# Changing a minibinder against a bacterial YHS domain protein

The target was a bacterial YHS domain-containing protein, possibly a single domain of it: MKLYRHGILLLLGTFTLLFNTQVWSVDPVFSQSGVAISGYDPVAYFTDDRPVKGDPGVTHQWMGTSWQFANKTNLKSFVDNPEKYAPQYGGYCAYAASSGYIAPTDPNAWTIHNDKLYLNYSKSVRKTWLKNKNGHINSADKNWPGLKGG

The starting design was a 71-residue minibinder: SDEEEAIREFKRFQKQLKKMMKNKGVKPPPGPNGRPFYMKPKDAKRFLKQLRDWEKKLEKELKEKKRKERQ

In silico complex, binder last:
């Protein structure tokens, strides 16, 4: 009796230790040195229809990282409704997310679709993603909750 | 093609990430915008595996697309 009870406890302990050491997490927002999406203004994509570098002096902390804006108007717009302007999938590549993977993004590889901002690893990846945009969005929407570790 | 260029970009990034993992103090690889993509060595191994798996999936999709175009 005592022998297989000790064996069961050892197996449970071993499983717990192995499971804990294999857990990886990804930051919910793509950031570099604590700055979200390479310092580009997420609001400007909607208002100016182009990538605009934010000002390091015009910032807001959200989702554990610093977001930068071209001006105080865009800062206020983001603070009032960050989910409206923040890129989908934490600003990670929408094409990689559609395949169940995490990848960084290029601020110049952007698309607005149905009032949502999507970013891609590169312009070449964006062109490939556009060939089945709706299919990739559907897949990425399903994959993203598990990818963010949330 | 756009897919072939994307695959070349991923292979280049993976090679640079492998160099960073082997040689502490090597400059982090540039991201897609030319800026350094910093990550801790413990996270880099998992990320490299994900990039390899993603590249292989894109290659499979490209081969399937070319096969259908010939039909």
């Amino acid at each position: 009796m005592k022998l297989y009870r000790h064996g069961i406890l050892l197996l449970l302990g071993t499983f717990t230790l192995l499971f804990n050491t294999q857990v990886w997490s990804v930051d919910p927002v793509f950031s570099q040195s604590g700055v979200a999406i390479s310092g580009y203004d997420p609001v400007a994509y909607f208002t100016d229809d182009r990538p605009v570098k934010g000002d390091p002096g015009v910032t807001h902390q959200w989702m554990g990282t610093s977001w930068q804006f071209a001006n105080k108007t865009n800062l206020k717009s983001f603070v009032d409704n960050p989910e409206k302007y923040a890129p989908q999938y934490g600003g990670y590549c929408a094409y990689a997310a559609s395949s169940g993977y995490i990848a960084p993004t290029d601020p110049n590889a952007w698309t607005i679709h149905n009032d949502k901002l999507y970013l891609n690893y590169s312009k070449s990846v964006r062109k490939t993603w556009l060939k089945n945009k709706n299919g990739h969005i559907n897949s990425a929407d399903k994959n993203w909750p598990g990818l963010k570790g949330g | 093609s756009d897919e072939e260029e994307a695959i070349r970009e991923f292979k280049r990034f993976q090679k640079q990430l492998k160099k960073m993992m082997k040689n502490k103090g090597v400059k982090p690889p540039p991201g897609p915008n030319g800026r350094p993509f910093y990550m801790k060595p413990k996270d880099a191994k998992r990320f490299l595996k994900q990039l390899r798996d993603w590249e292989k999936k894109l290659e499979k999709e490209l081969k399937e697309k070319k096969r259908k175009e010939r039909q």

The site on the target included the aromatic residues Phe30, Tyr95, Tyr101 and Tyr121, a loop running through Pro104 and Asp106, and a helix bearing Val125, Thr128 and Lys131. The binder had two helices joined by a long loop and initially had no reliable pose. All structures and binding effects here were model predictions, and experiments might show otherwise.

Every change was made in the binder, and each mutant was compared with its parent, the best design up to that point.

## 1. Position 3

This mutant had aspartate in place of Glu3, a first-helix residue with no dependable contacts. It ranked lower than the parent. The side chain kept its charge and lost a methylene, but with neither design reliably placed, contacts could not explain the drop.

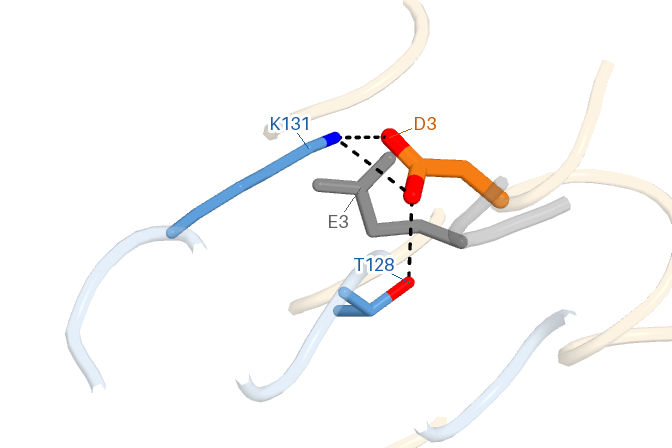
Aspartate in place of Glu3 beside Thr128 and Lys131, with the old side chain gray, the new one orange and target residues blue. Throughout, dashed lines are the polar contacts of just the one model drawn; some don't hold up in repeat predictions, and the text doesn't count them.

## 2. Position 38

Asparagine went in place of Tyr38, a loop residue with no known partner. The ranking was essentially unchanged. The pose stayed uncertain, and the aromatic ring seemed to offer little at this stage.

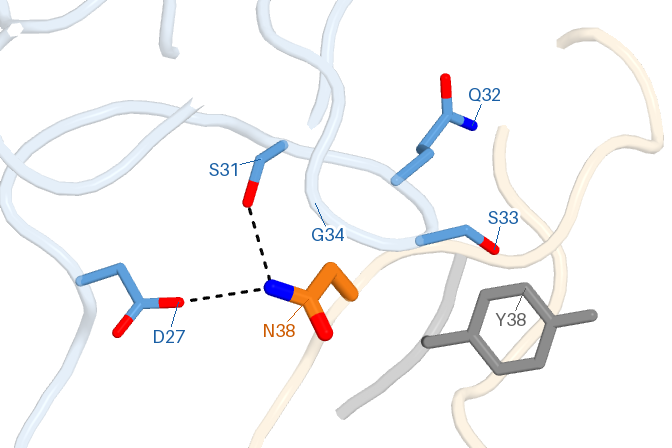
Asparagine in place of Tyr38, with the target's Asp27, Ser31 and Gln32.

## 3. Positions 3, 47 and 50

The first helix received threonine in place of Glu3, and the second received leucine in place of Phe47 and tyrosine in place of Gln50. None of the old residues had trustworthy contacts. The modelled interaction got weaker. No clear pose emerged, and the three effects could not be separated.

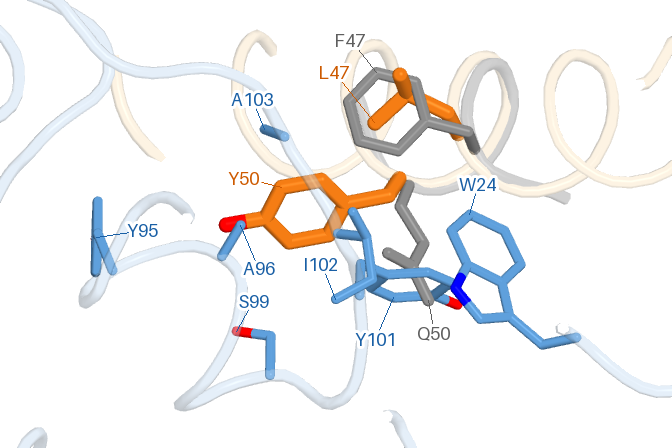
Tyrosine in place of Gln50 and leucine in place of Phe47, with the target's Tyr95, Tyr101 and Ile102.

## 4. Position 6

Valine was put in place of Ala6, whose surroundings on the target were undefined. The mutant ranked about level with the parent. The extra bulk on the first helix did not settle the pose.

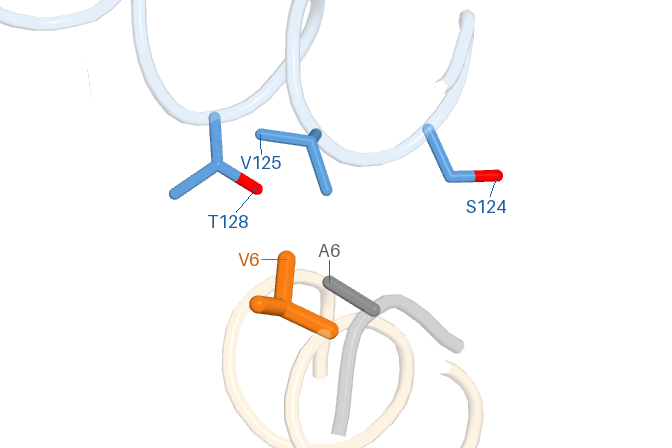
Valine in place of Ala6, with the target's Ser124, Val125 and Thr128.

## 5. Position 9

This mutant carried valine in place of Glu9, another first-helix residue without an established partner. It ranked lower. Valine lacks glutamate's hydrogen-bonding group and suits helices less well, but the pose remained too uncertain to test either explanation.

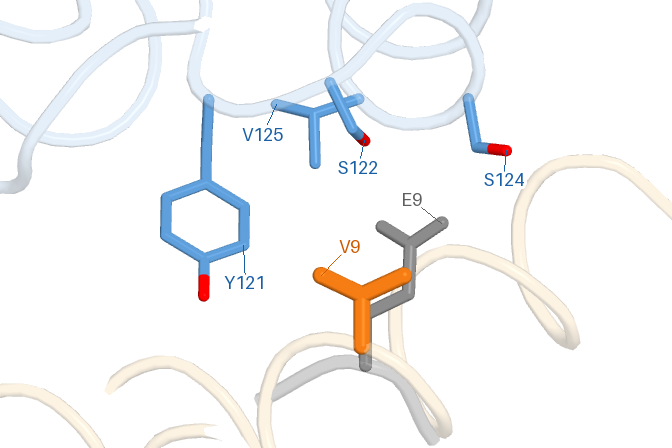
Valine in place of Glu9, with the target's Tyr121, Ser122 and Ser124.

## 6. Positions 2, 3 and 10

The first helix took glutamine in place of Asp2, glycine in place of Glu3 and histidine in place of Phe10, none of which had reliable contacts. The modelled interaction weakened. Two negative charges and a hydrophobic ring had gone together, and no dependable pose showed which mattered.

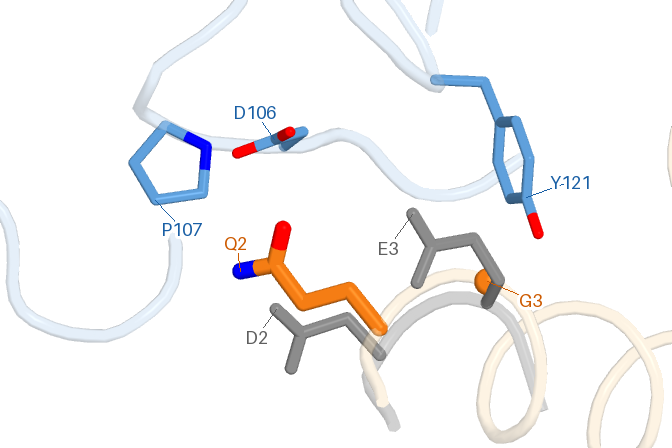
Glutamine in place of Asp2 and glycine in place of Glu3, with the target's Asp106, Pro107 and Tyr121.

## 7. Positions 2, 38 and 61

The changes were phenylalanine in place of Asp2 in the first helix, isoleucine in place of Tyr38 in the loop and asparagine in place of Glu61 in the second helix. The old residues had no assignable partners. This combination ranked below the parent. Its placement was also uncertain, leaving the cause open.

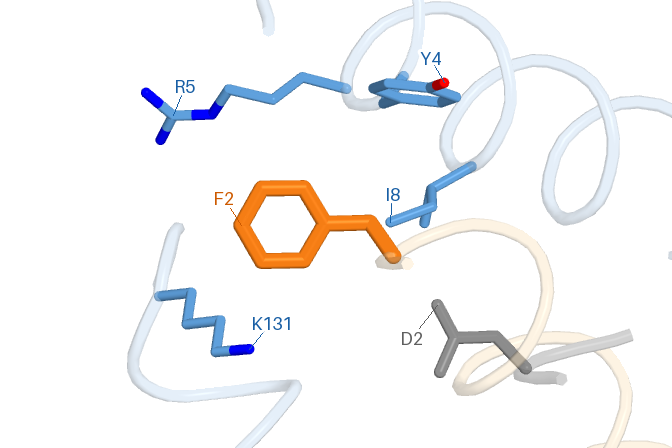
Phenylalanine in place of Asp2, with the target's Tyr4, Arg5, Ile8 and Lys131.

## 8. Position 13

Methionine went in place of Phe13, a first-helix residue with no dependable contacts. The mutant ranked higher and became the parent.

The binder now had a credible pose, in which Met13 only grazed the target's Tyr121. So light a contact hardly explained the gain. A flexible side chain may have let neighboring residues settle better than the rigid ring had.

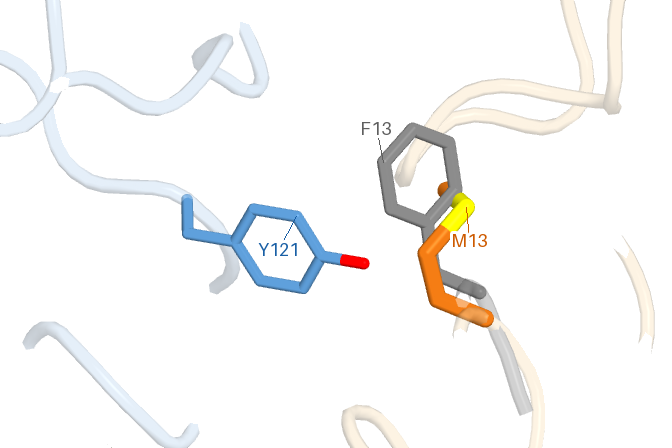
Methionine in place of Phe13, with the target's Tyr121.

## 9. Positions 2, 12 and 31

This mutant had proline in place of Asp2, glutamate in place of Arg12 and methionine in place of Gly31. Asp2 had rested on the target's Lys127 and formed a salt bridge with its Lys131. Arg12 in the first helix and Gly31 in the loop had no lasting contacts. The modelled interaction got much stronger, and all three changes were carried forward.

Pro2 still lay against Lys127, without the salt bridge, and Glu12 found no partner. Met31 packed against the target's Pro104, Thr105 and Tyr121. Beside it, the binder's Pro32 reached the target's Ser122 and Asn33 hydrogen-bonded to the target's Asp106, although Pro36 lost a backbone hydrogen bond to the target's Gln32. Covering proline and tyrosine rings with a hydrophobic side chain plausibly anchored the loop, but Met31 was never tested alone.

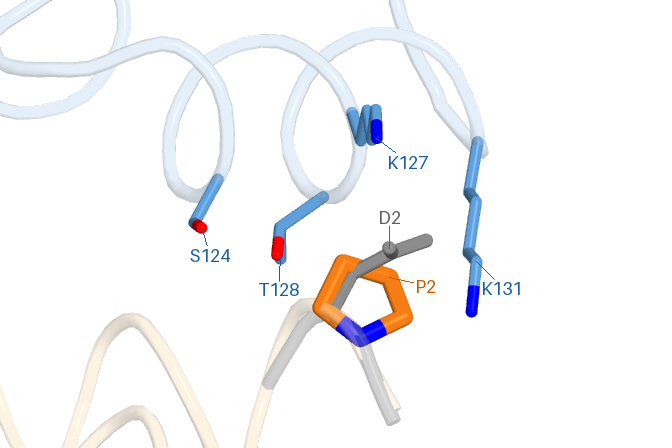
Proline in place of Asp2, with the target's Ser124, Lys127, Thr128 and Lys131.

## 10. Positions 35 and 58

Valine went in place of Arg35 in the loop, and isoleucine in place of Leu58 in the second helix. These had packed on the target's Pro107 and Tyr95, respectively. The mutant ranked far lower, and its pose became unreliable. Both new side chains branch next to the backbone, which may have spoiled the reach or fit at either spot.

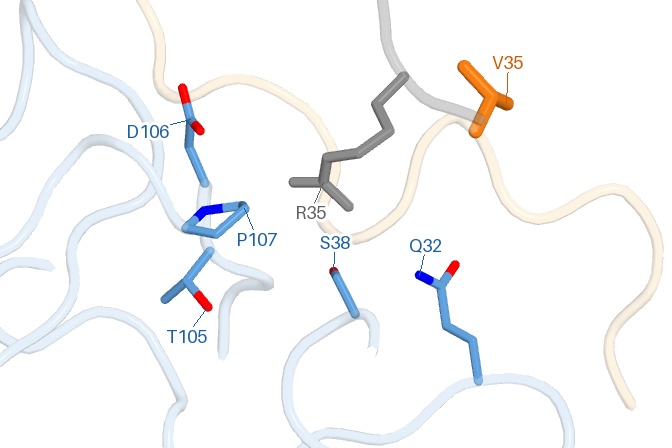
Valine in place of Arg35, with the target's Thr105, Asp106 and Pro107.

## 11. Positions 33, 40 and 53

The loop took leucine in place of Asn33 and arginine in place of Lys40, and the second helix took serine in place of Asp53. Asn33 had touched and hydrogen-bonded to the target's Asp106, Asp53 had lain against the target's Tyr101, and Lys40 had no steady partner.

The modelled interaction weakened sharply, and no dependable pose remained. Leucine's side chain cannot hydrogen-bond to a carboxylate, making it a likely culprit, though the other changes could have contributed.

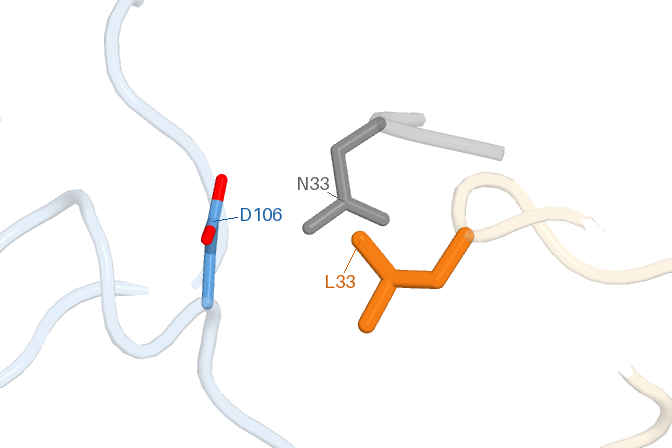
Leucine in place of Asn33, with the target's Asp106.

## 12. Positions 2, 42 and 50

This mutant carried aspartate in place of Pro2, arginine in place of Lys42 and serine in place of Gln50. Pro2 had touched the target's Lys127, while Lys42, in the second helix, had no regular contact. Gln50 had packed on the target's Tyr101 and hydrogen-bonded to the backbone of its Ile102. The design ranked lower.

Asp2 kept the Lys127 contact and recovered the Lys131 salt bridge, and Arg42 stayed unpaired. Ser50 still touched Tyr101 but was apparently too short to reach Ile102. The lost hydrogen bond may have outweighed the restored charge pair.

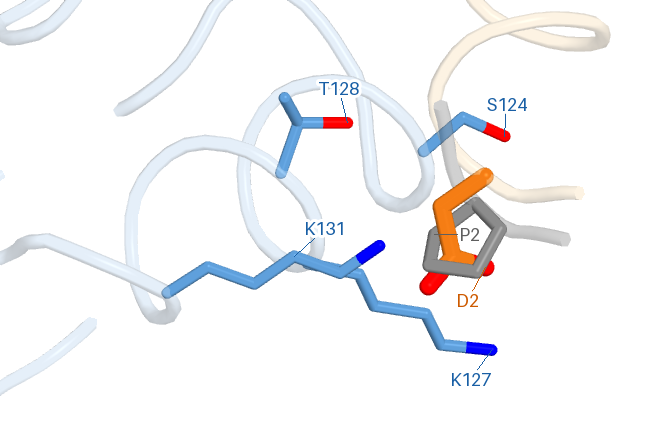
Aspartate in place of Pro2, with the target's Lys127, Thr128 and Lys131.

## 13. Positions 42 and 50

Leucine went in place of the unpaired Lys42, and tryptophan in place of Gln50, the partner of the target's Tyr101 and Ile102. The modelled interaction got far weaker.

Leu42 made no steady contact. Trp50 spread over the target's Ala96, Tyr101, Ala103 and Tyr121 but lost the Ile102 hydrogen bond. Some contacts appeared elsewhere, including a hydrogen bond from the binder's Asp53 to Tyr101. However, the binder's Glu3 left the target's Thr128, and Trp54 left the target's Cys93. The bulky ring probably shifted the binder while removing a useful polar contact, so broader packing brought no net benefit.

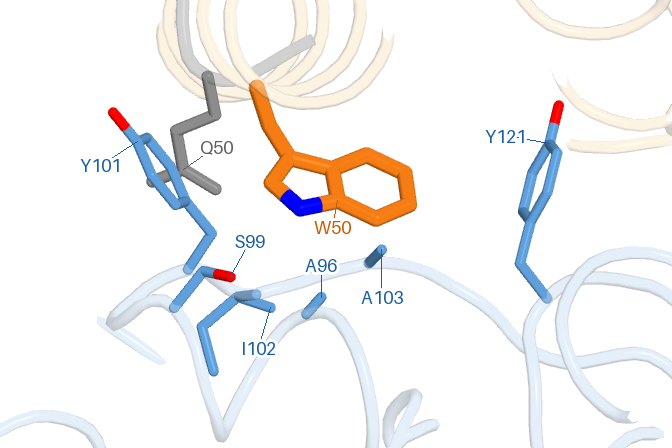
Tryptophan in place of Gln50, with the target's Ala96, Tyr101, Ile102, Ala103 and Tyr121.

## 14. Position 46

Isoleucine was put in place of Arg46, a second-helix residue that had brushed the target's Ser25 and Val26. The ranking hardly moved, and the parent was kept. Ile46 made no lasting contact, while the binder's Pro2 gained a backbone hydrogen bond to the target's Thr128. Position 46 seemed peripheral.

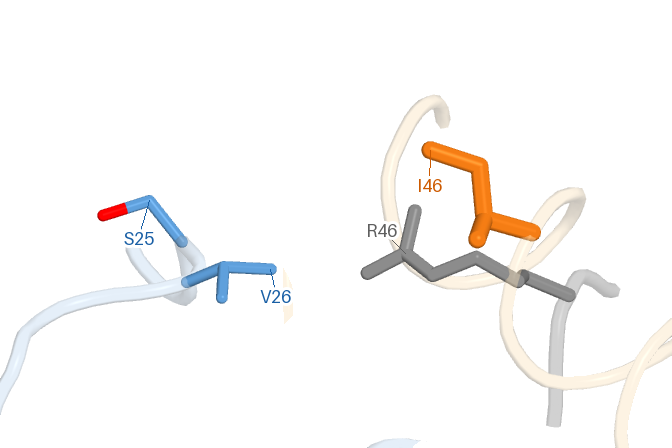
Isoleucine in place of Arg46, with the target's Ser25 and Val26.

## 15. Positions 38 and 43

This mutant had proline in place of Tyr38 and glutamine in place of Asp43. Tyr38 had made a backbone hydrogen bond with the target's Gln32, and Asp43, in the second helix, had no steady partner. It ranked higher, and both changes were carried forward.

Pro38 nestled against the target's Phe30, Gln32 and Pro104, and Gln43 lightly touched the target's Asp27. The binder's Met39, Phe47 and Pro2 gained contacts with the target's Pro104, Tyr121 and Thr128, respectively. In exchange, its Met31, Phe37 and Glu61 lost contacts with Thr105, Pro104 and Tyr95, in that order. Proline may have stiffened the loop in a shape that fitted, and removing a negative charge near Asp27 may also have helped.

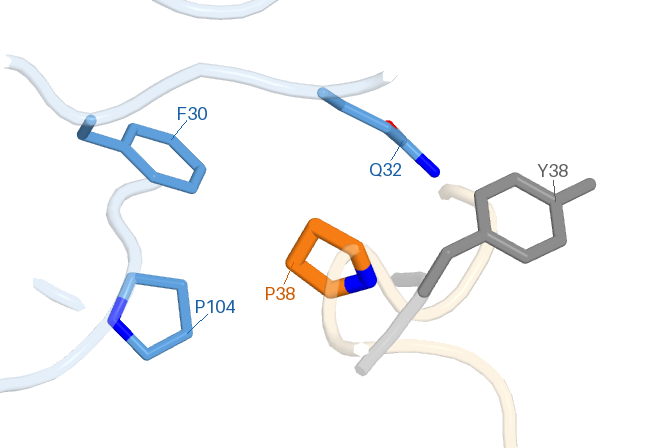
Proline in place of Tyr38, with the target's Phe30, Gln32 and Pro104.

## 16. Positions 32 and 57

Asparagine went in place of Pro32, which had packed on the target's Tyr121 and Ser122. Tyrosine went in place of Lys57, a second-helix residue that had skimmed the target's Ser99. The mutant ranked far below the parent and could no longer be placed reliably. Losing proline's rigidity and nonpolar ring may have unsettled the loop, though crowding by Tyr57 was also possible.

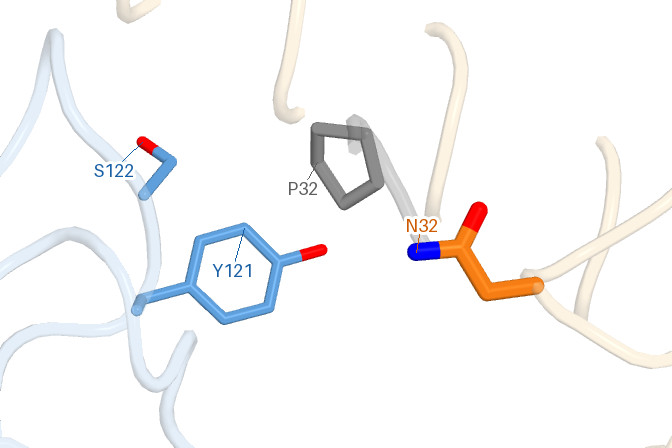
Asparagine in place of Pro32, with the target's Tyr121 and Ser122.

## 17. Positions 10, 42 and 55

The changes were leucine in place of Phe10, arginine in place of Lys42 and threonine in place of Glu55. Phe10 had bridged the target's Tyr121 and Val125, while the two second-helix residues had no regular contacts. The modelled interaction got weaker.

Leu10 reached only Tyr121, and Arg42 and Thr55 stayed unpaired. The binder's Phe47 left Tyr121 and its Arg35 approached the like-charged Lys53 of the target, although its Leu58 and Glu61 regained the target's Tyr95. Thinner packing around Tyr121 and Val125 was a plausible cause, but no change was isolated.

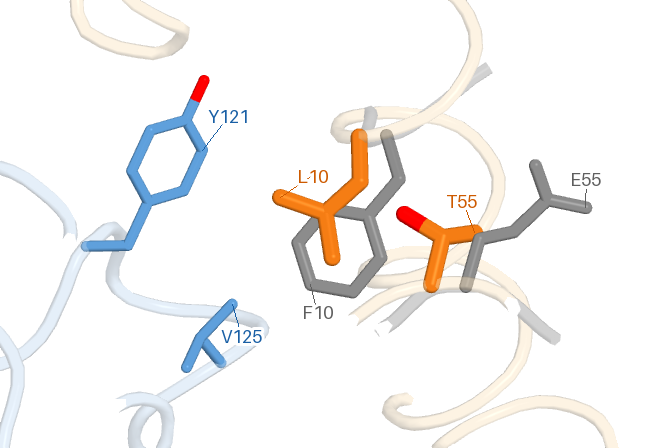
Leucine in place of Phe10 and threonine in place of Glu55, with the target's Tyr121 and Val125.

## The best design and what the target favors

Mutant 15 was the best overall, ranking far above the start with a confidently predicted interface. It carried Pro2, Glu12, Met13, Met31, Pro38 and Gln43.

Its sequence was: SPEEEAIREFKEMQKQLKKMMKNKGVKPPPMPNGRPFPMKPKQAKRFLKQLRDWEKKLEKELKEKKRKERQ

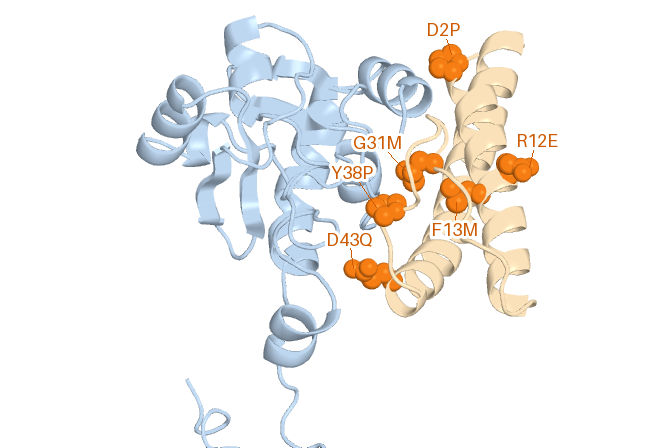
The final complex, with the target pale blue, the binder pale orange and side chains that differ from the start as orange spheres.

The predictions favored nonpolar cover for the target's Pro104 and Tyr121. The binder's Met31 and Phe47 touched both, Pro38 and Met39 added to Pro104, and Pro32 and Phe10 added to Tyr121. Trp54, never varied, lay across the target's Cys93, Tyr95, Ala96, Tyr101, Ala103 and Val125. This pattern suggested large hydrophobic side chains at binder positions 10, 31, 47 and 54, and prolines at 32 and 38.

Around that core, the models favored polar groups with the right reach: Gln50 for the target's Ile102 backbone, Asn33 for its Asp106, Glu9 for its Ser122 and Ser124, and Glu3 for its Lys131. Every mutant altering one of these four binder residues ranked lower, though most carried other changes too.

With that same caveat, the predictions argued against trading these polar contacts for bulk, shrinking Phe10, removing Pro32, or putting side chains that branch near the backbone at 35 and 58 together.